User: The target is the antibiotic biosynthesis monooxygenase from Staphylococcus saprophyticus.

Target sequence: MKIYASYGTFGYLNQIRLNNPDHNLLQFSASDSSVILEETDQTSVLKQPLVYDVLKAEGDLNENYFYSVIFVPTSEDHAYQLEKRLENITADFKQFAGYRSYRFLKPDQGLTYKIYFGFESRTAYEDFKASSIFKDNFSFKY

Starting binder: SESLEELMKKLVKQAVKLLRDNGIDIDVSKFDLSLKFDKEDSEVILKMKSKDGKVTIEFVVDEDDGTPVISLDIS

Backbone model:
């Protein structure tokens, strides 16, 4: 399973989504930028996307949820240690009110890993972020 | 030793570059910026809050040789 991401203007990306209704295409806006995501094991409809392997997944991605995207740049020397640490997390995120989705993504090119947390609301995510579970598993200190 | 203004400019430049390398282009002038120092965790935190309230960016740098991490919250 892979996630494909393309960035651009809202109008440009929204046309891709409208022209491909049979594909699971999710669109998010952040300031002046928009991103469209496709999670699939088949050929993506996006042109020249950023490509990620999905190493961990819980729940469904839904553009109506609140999302926090965490970018974790690393090095060749530390990449596999980071992967192993995050893949081996056994914490139960479902105990947190409003939890909806999780993705841990390995980039196809480069060394910046991505983590997606989807919650019903910002407030629900902030409560999770303040928890010992978040602090113990997503504090990138060495 | 760096002034707080110099440190903020350095961290903003790093955060913008990290986001741009990952396909996200932001206009810093649309954000309110602040710095927080967490002595217990030895971290410097740049927080960027969009003036429209929809986006929060948090760039965390560990003074003790951690991976610098950026989070982008979208509502």
């Amino acid at each position: 399973m892979k996630i494909y991401a393309s960035y651009g203007t809202f109008g440009y990306l929204n046309q891709i989504r409208l022209n491909n209704p049979d594909h699971n295409l999710l669109q998010f806006s952040a300031s002046d930028s928009s991103v469209i995501l496709e999670e699939t094991d088949q050929t993506s409809v996006l042109k020249q996307p950023l490509v990620y392997d999905v190493l961990k997944a819980e729940g469904d991605l839904n553009e109506n949820y609140f999302y926090s995207v965490i970018f974790v740049p690393t090095s060749e020397d530390h990449a596999y240690q980071l992967e192993k640490r995050l893949e081996n997390i056994t914490a139960d995120f479902k105990q947190f009110a409003g939890y909806r989705s999780y993705r841990f993504l390995k980039p196809d090119q480069g060394l910046t890993y991505k983590i997606y947390f989807g919650f019903e609301s910002r407030t629900a995510y902030e409560d999770f972020k303040a928890s010992s579970i978040f602090k113990d598993n997503f504090s990138f200190k060495y | 030793s760096e002034s707080l203004e110099e440190l903020m400019k350095k961290l903003v430049k790093q955060a913008v570059k990290l986001l741009r390398d990952n396909g996200i282009d932001i206009d810093v002038s649309k954000f309110d910026l602040s710095l927080k120092f967490d002595k217990e965790d030895s971290e410097v935190i740049l927080k960027m809050k969009s003036k429209d309230g929809k986006v929060t960016i948090e760039f965390v740098v560990d003074e003790d040789d951690g991976t610098p991490v950026i989070s982008l919250d979208i509502s």

Expert: Every structure and binding outcome here is computed, not measured.

User: How is Thr67Glu+Ser71Asp predicted to fare against the starting binder, our baseline?

Expert: It fares worse. Both mutations sit in the binder's fourth strand. Asp71 gains hydrogen bonds to target Ser68 and Tyr125 and a salt bridge to Lys129. But Glu67 loses threonine's contacts with target Val72 and Pro73 and its backbone pairing with Phe140, which may outweigh the gain.

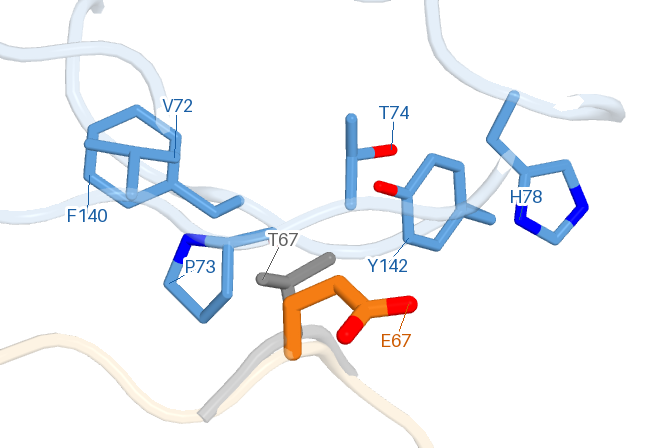
Thr67Glu near target Val72, Pro73, Phe140 and Tyr142, with the old side chain gray, the new one orange and target residues blue. Throughout, dashed lines are the polar contacts of just the one model drawn; the text counts only contacts that most of the models share.

User: Is Asn22Leu+Val69Asn predicted to improve on the baseline?

Expert: No, it is a step backward, with no reliable bound structure. In the baseline, Asn22 in the first helix touches target Phe71 and Thr112, and Val69 rests against target Phe140. A polar asparagine may suit that ring poorly, though either mutation could be responsible.

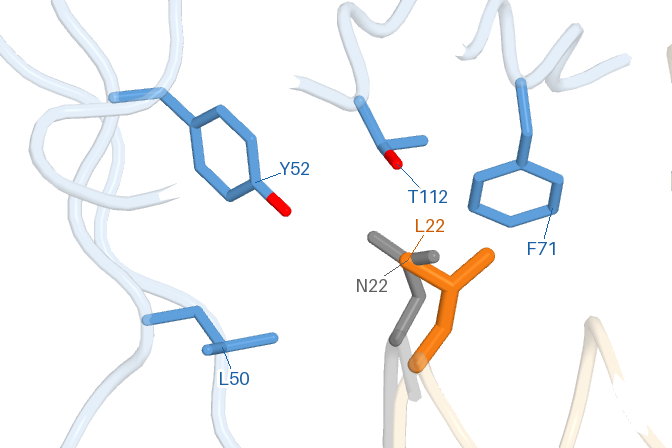
Asn22Leu with target Leu50, Tyr52, Phe71 and Thr112.

User: Were the binder to carry Leu18Val+Glu43Asp+Gly66Val+Leu72Phe, how would it fare?

Expert: Likely far worse, and the prediction cannot place it dependably. The mutations shorten Leu18, which meets target Pro73, and Glu43, which pairs with target Lys141. They also add bulk to the fourth strand, where Leu72 bonds to the backbone of target Val69. Their effects cannot be separated.

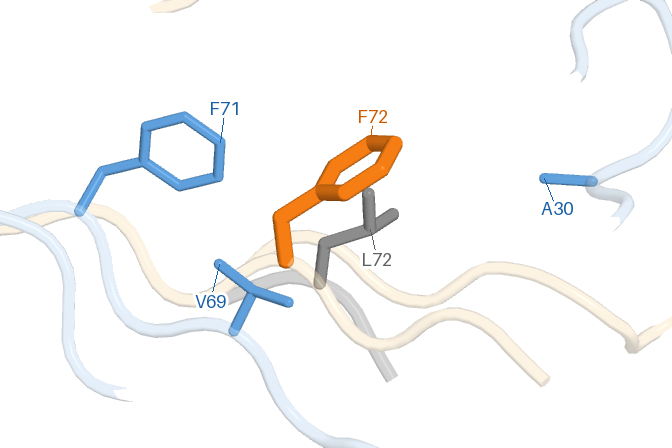
Leu72Phe with target Ala30, Val69 and Phe71.

User: Before I order Lys54Tyr+Ser75Gln, does it hurt binding?

Expert: No, it is predicted to be essentially neutral. Loop position 54 only grazes the target with either side chain, and Gln75 lies against target Phe66 as serine does.

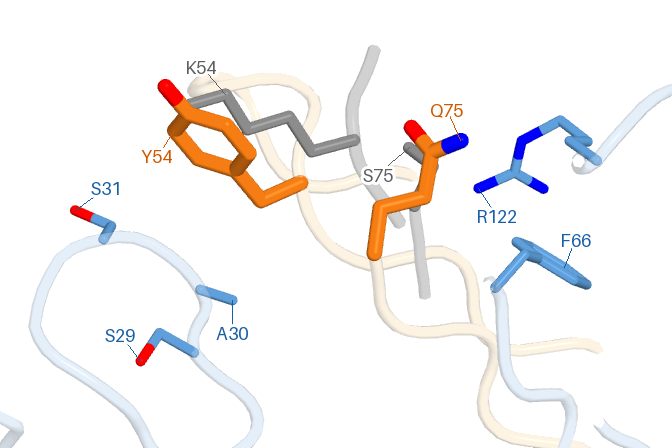
Ser75Gln and Lys54Tyr with target Ser29, Ala30, Ser31, Phe66 and Arg122.

User: Would Ile24Arg+Lys30Asn give me a better binder?

Expert: No, an equivalent one is expected. In the binder's loop, Arg24 keeps isoleucine's contact with target Tyr7 and trades Phe71 for Val35. Asn30 gives up the salt bridge to target Asp32, so that pairing seems dispensable.

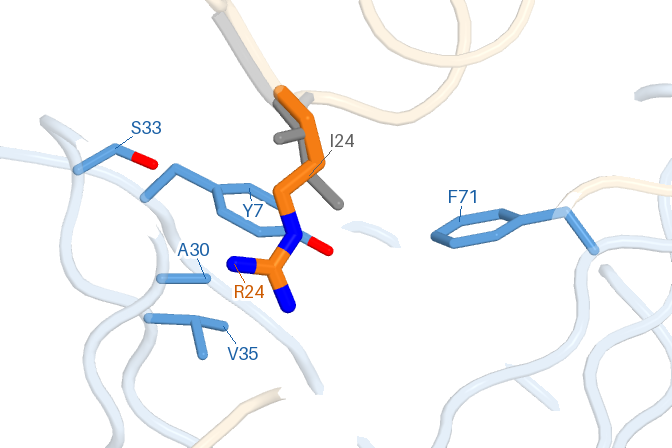
Ile24Arg with target Tyr7, Val35 and Phe71.

User: True or false: Gly66Trp+Ser71Ile would favor binding.

Expert: False; predicted binding is about the same. Trp66 finds no lasting partner, while Ile71 touches target Ile70 just as serine does. The extra hydrophobic bulk apparently buys little.

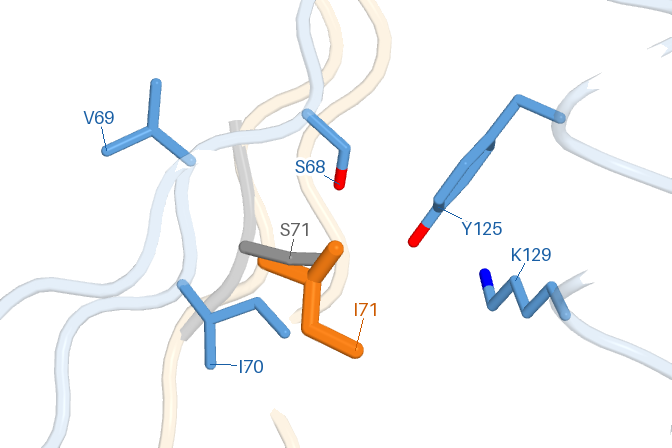
Ser71Ile with target Ser68, Ile70, Tyr125 and Lys129.

User: How does Leu18Ser+Gly66Leu compare with the baseline?

Expert: It is predicted to fare worse. Small, polar Ser18 loses leucine's contact with target Pro73, and Leu66 makes no consistent contact. Since the previous candidate tolerates tryptophan at 66, the lost helix contact is the likelier cause.

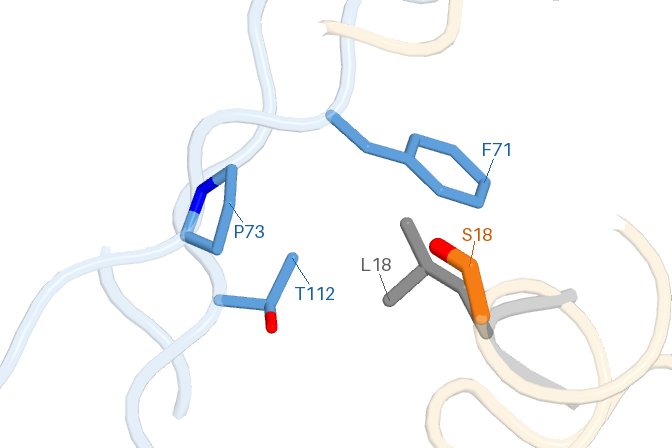
Leu18Ser with target Phe71, Pro73 and Thr112.

User: Is Leu18Lys+Leu19Glu+Asp41Tyr+Ile74Met an improvement?

Expert: No, it is a large predicted step backward, with no trustworthy complex. Charges replace the helix leucines that cover target Pro73 and Phe71, plausibly a poor match for those nonpolar rings. But Asp41, by target Lys141, and Ile74, by target Ala30 and Tyr67, change too, so the blame is uncertain.

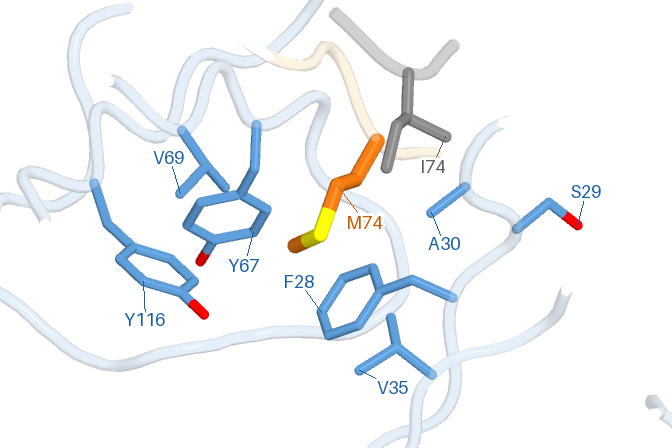
Ile74Met with target Phe28, Ala30, Tyr67 and Val69.

User: How would a binder carrying Asp41Asn+Asp62Ile fare?

Expert: Likely better, and it becomes the baseline. Asn41 keeps the backbone hydrogen bond to target Lys141. Ile62, in the third strand, adds target Phe140 to its Lys141 contact, and binder Asp65 now pairs with the backbone of target Tyr142. Losing two acids may help the binder settle against this tail of the target.

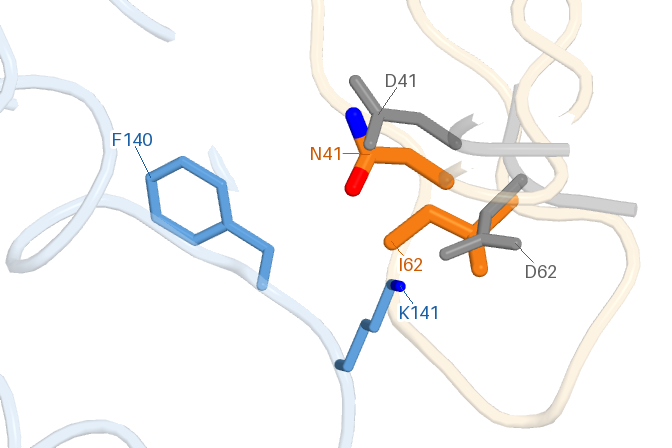
Asp62Ile and Asp41Asn with target Phe140 and Lys141.

User: Does Ser71Asp+Asp73Gly hurt binding?

Expert: No, it is predicted to help greatly, and both mutations enter the baseline. Beyond serine's contact with target Ile70, Asp71 hydrogen-bonds to target Ser68 and Tyr125 and forms a salt bridge with Lys129. Gly73 trades aspartate's salt bridge with target Arg122 for a backbone hydrogen bond, and binder Thr56 now bonds to that arginine too.

Asp71 makes the same contacts in the first candidate, which fares worse, so context matters. Removing the nearby acid may relieve repulsion, or Glu67 may have masked the benefit.

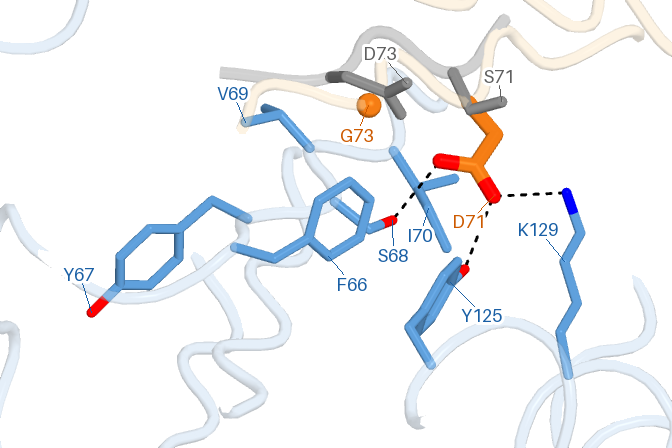
Ser71Asp and Asp73Gly with target Phe66, Ser68, Ile70, Tyr125 and Lys129.

User: Would ordering Ile24Trp+Ile62Ser+Pro68Ser+Ile70Leu give me a better binder?

Expert: Yes, a better one is predicted, and it becomes the baseline. Trp24 keeps target Tyr7 and Phe71 and spreads across Ala30, Ser33, Ser34 and Val35. Binder Leu70 preserves the pairing with target Phe71, binder Ser68 hardly reaches the target, and Ser62 lets go of target Phe140. The broad indole ring is the likeliest source of the gain, though it is never tested alone.

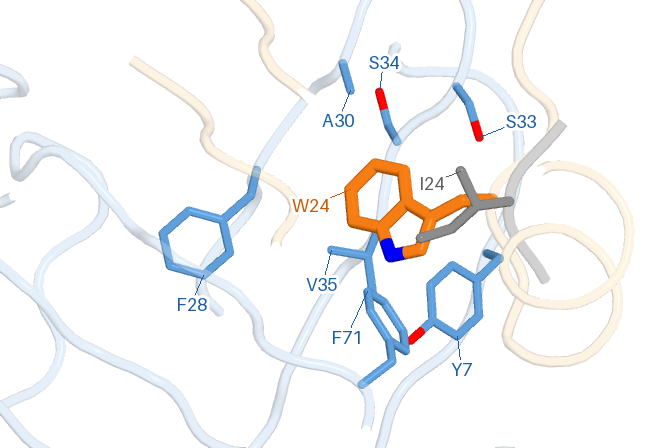
Ile24Trp with target Tyr7, Ala30, Ser33, Ser34, Val35 and Phe71.

User: True or false: Asn22Val+Thr67Val+Leu70Met+Leu72Tyr would favor binding.

Expert: False; it is predicted to disfavor binding strongly. Val22 loses asparagine's backbone hydrogen bond to target Tyr7 and its contact with Lys114, while Val67 leaves target Lys141 and Tyr142. Met70 and Tyr72 keep the strand pairing, but binder Leu19 loses target Phe71 and Trp24 loses Ser33 and Val35. The larger side chains may be crowding that patch.

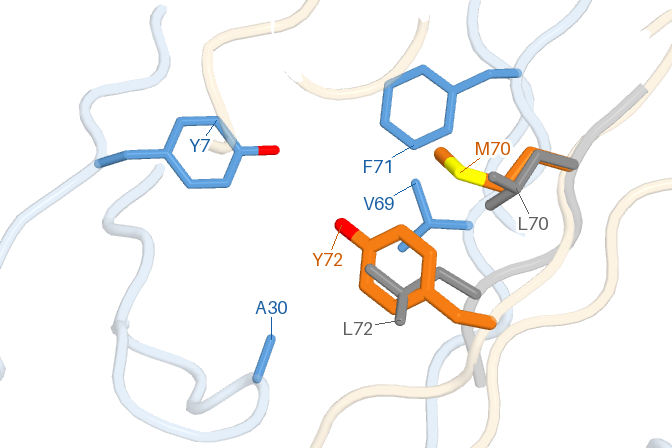
Leu72Tyr and Leu70Met with target Tyr7, Ala30, Val69 and Phe71.

User: How does Lys17Gln+Glu58Asp fare?

Expert: About equally, by prediction. Helix position 17 stays clear of the target, and the shorter Asp58 still forms the salt bridge with target Lys129.

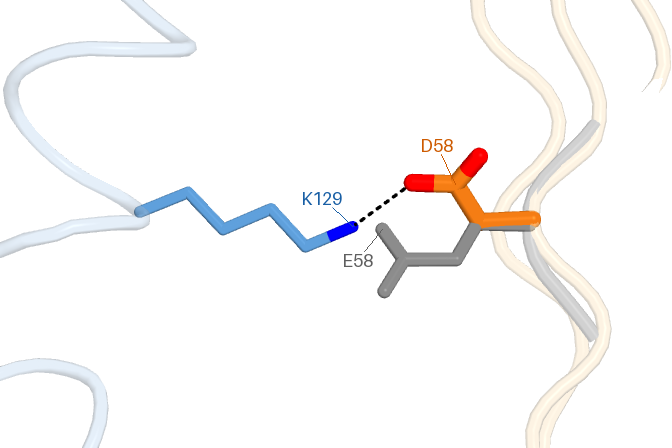
Glu58Asp with target Lys129.

User: Is Lys54Trp+Thr67Leu predicted to be an improvement?

Expert: No, it is roughly equal. Position 54 bonds to target Arg122 through the backbone, which tryptophan preserves. Leu67 loses target Lys141 but stays against Tyr142.

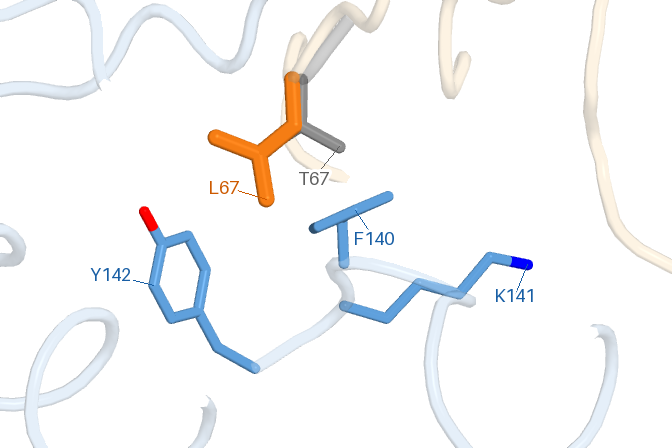
Thr67Leu with target Phe140, Lys141 and Tyr142.

User: Were the binder to carry Val69Met+Leu70Ile, how would it fare?

Expert: Likely on par with the baseline. Met69 still meets target Phe140, and binder Ile70 keeps both its backbone pairing and its side-chain contact with target Phe71. Each position stays hydrophobic, which appears sufficient.

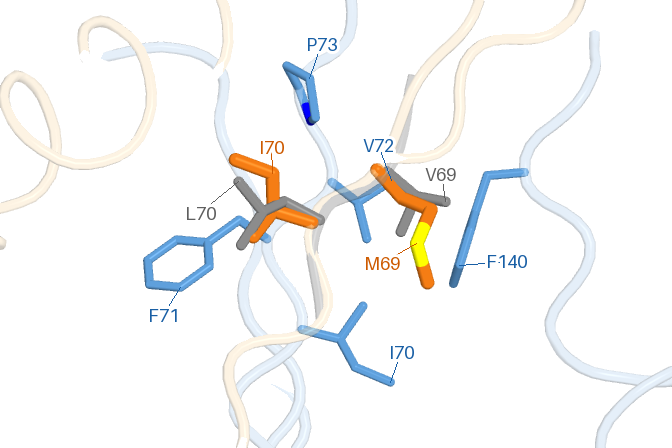
Val69Met and Leu70Ile with target Ile70, Phe71 and Phe140.

User: Does Glu43Trp+Gly53Tyr hurt binding?

Expert: No, it is expected to be neutral. In the second strand, Trp43 gives up the salt bridge to target Lys141 but lies against that lysine and Ser139, perhaps compensating. Position 53 only brushes target Arg122 either way.

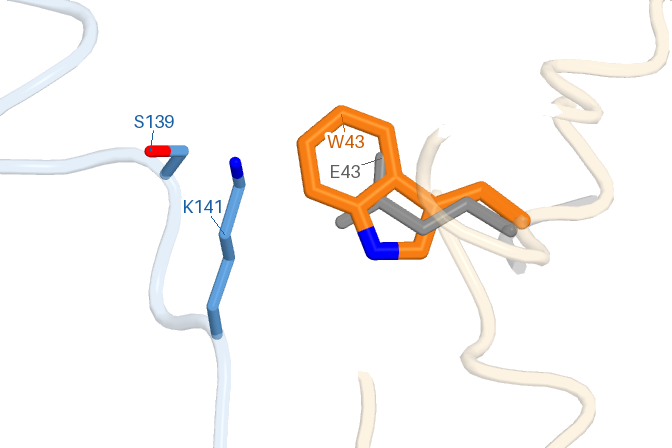
Glu43Trp with target Ser139 and Lys141.

User: Would Leu19Phe+Leu72Ala give me a better binder?

Expert: No, a worse one is predicted. Phe19 still touches target Phe71. Ala72 keeps the backbone pairing with target Val69 but is too short to reach Phe71 as leucine does. That gap may explain the loss, though Phe19 could contribute.

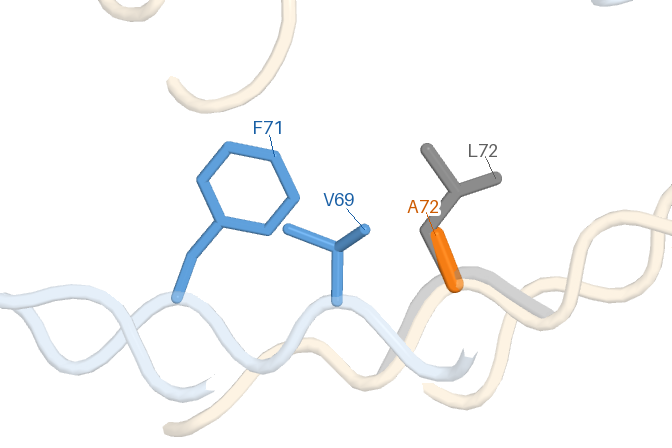
Leu72Ala with target Val69 and Phe71.

User: True or false: Asn22Ser+Thr56Ser would favor binding.

Expert: False; predicted binding is essentially unaffected. Ser22 loses target Thr112 but keeps the backbone bond to Tyr7 and the Phe71 contact, and hydrogen-bonds to Lys114. Ser56 retains threonine's hydrogen bond to target Arg122. Small polar side chains seem adequate at both sites.

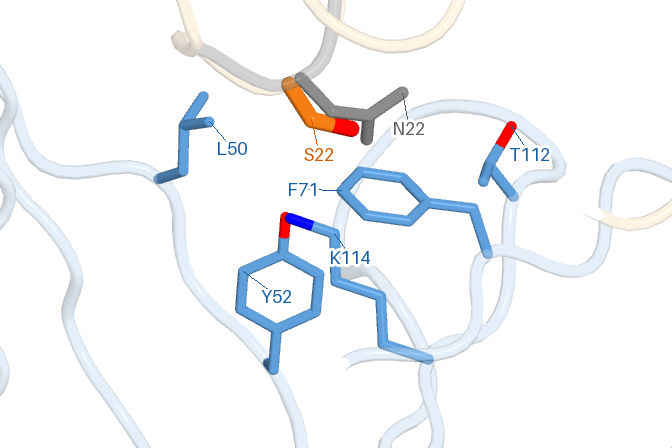
Asn22Ser with target Phe71, Thr112 and Lys114.

User: Which design is best overall?

Expert: The standing baseline, which carries Ile24Trp+Asp41Asn+Asp62Ser+Pro68Ser+Ile70Leu+Ser71Asp+Asp73Gly. It is predicted to bind far better than the starting design, with a confidently modelled interface.

Final sequence: SESLEELMKKLVKQAVKLLRDNGWDIDVSKFDLSLKFDKENSEVILKMKSKDGKVTIEFVVSEDDGTSVLDLGIS

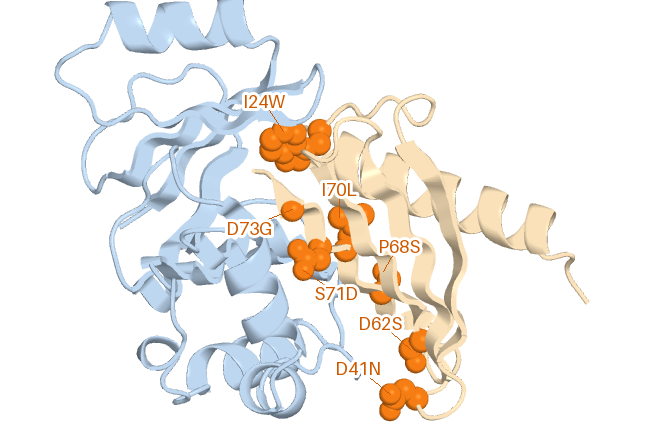
The final complex, with the target pale blue, the binder pale orange and side chains that differ from the start as orange spheres.

User: What does this target want from a binder?

Expert: The predictions favor a strand whose positions 70, 72 and 74 pair with the backbone of target Phe71, Val69 and Tyr67. They also favor hydrophobic cover around target Phe71 and Pro73: leucines at binder 18, 19 and 72, leucine or isoleucine at 70, and tryptophan at 24 reaching toward target Tyr7 and Val35. Binder 69 suits valine or methionine against target Phe140.

On the polar side, they favor binder Asp71 together with Gly73, engaging target Tyr125, Lys129 and Arg122. An acid at binder 58, a hydroxyl at 56 and asparagine or serine at 22 all fit, while 17, 53, 54 and 75 tolerate the changes tried.

Candidates that shrink or charge Leu18, resize Leu72, make 22 hydrophobic, make 69 polar or put glutamate or valine at 67 all fare worse. Each carries other mutations too, so these are changes to be wary of, without proof against any single one.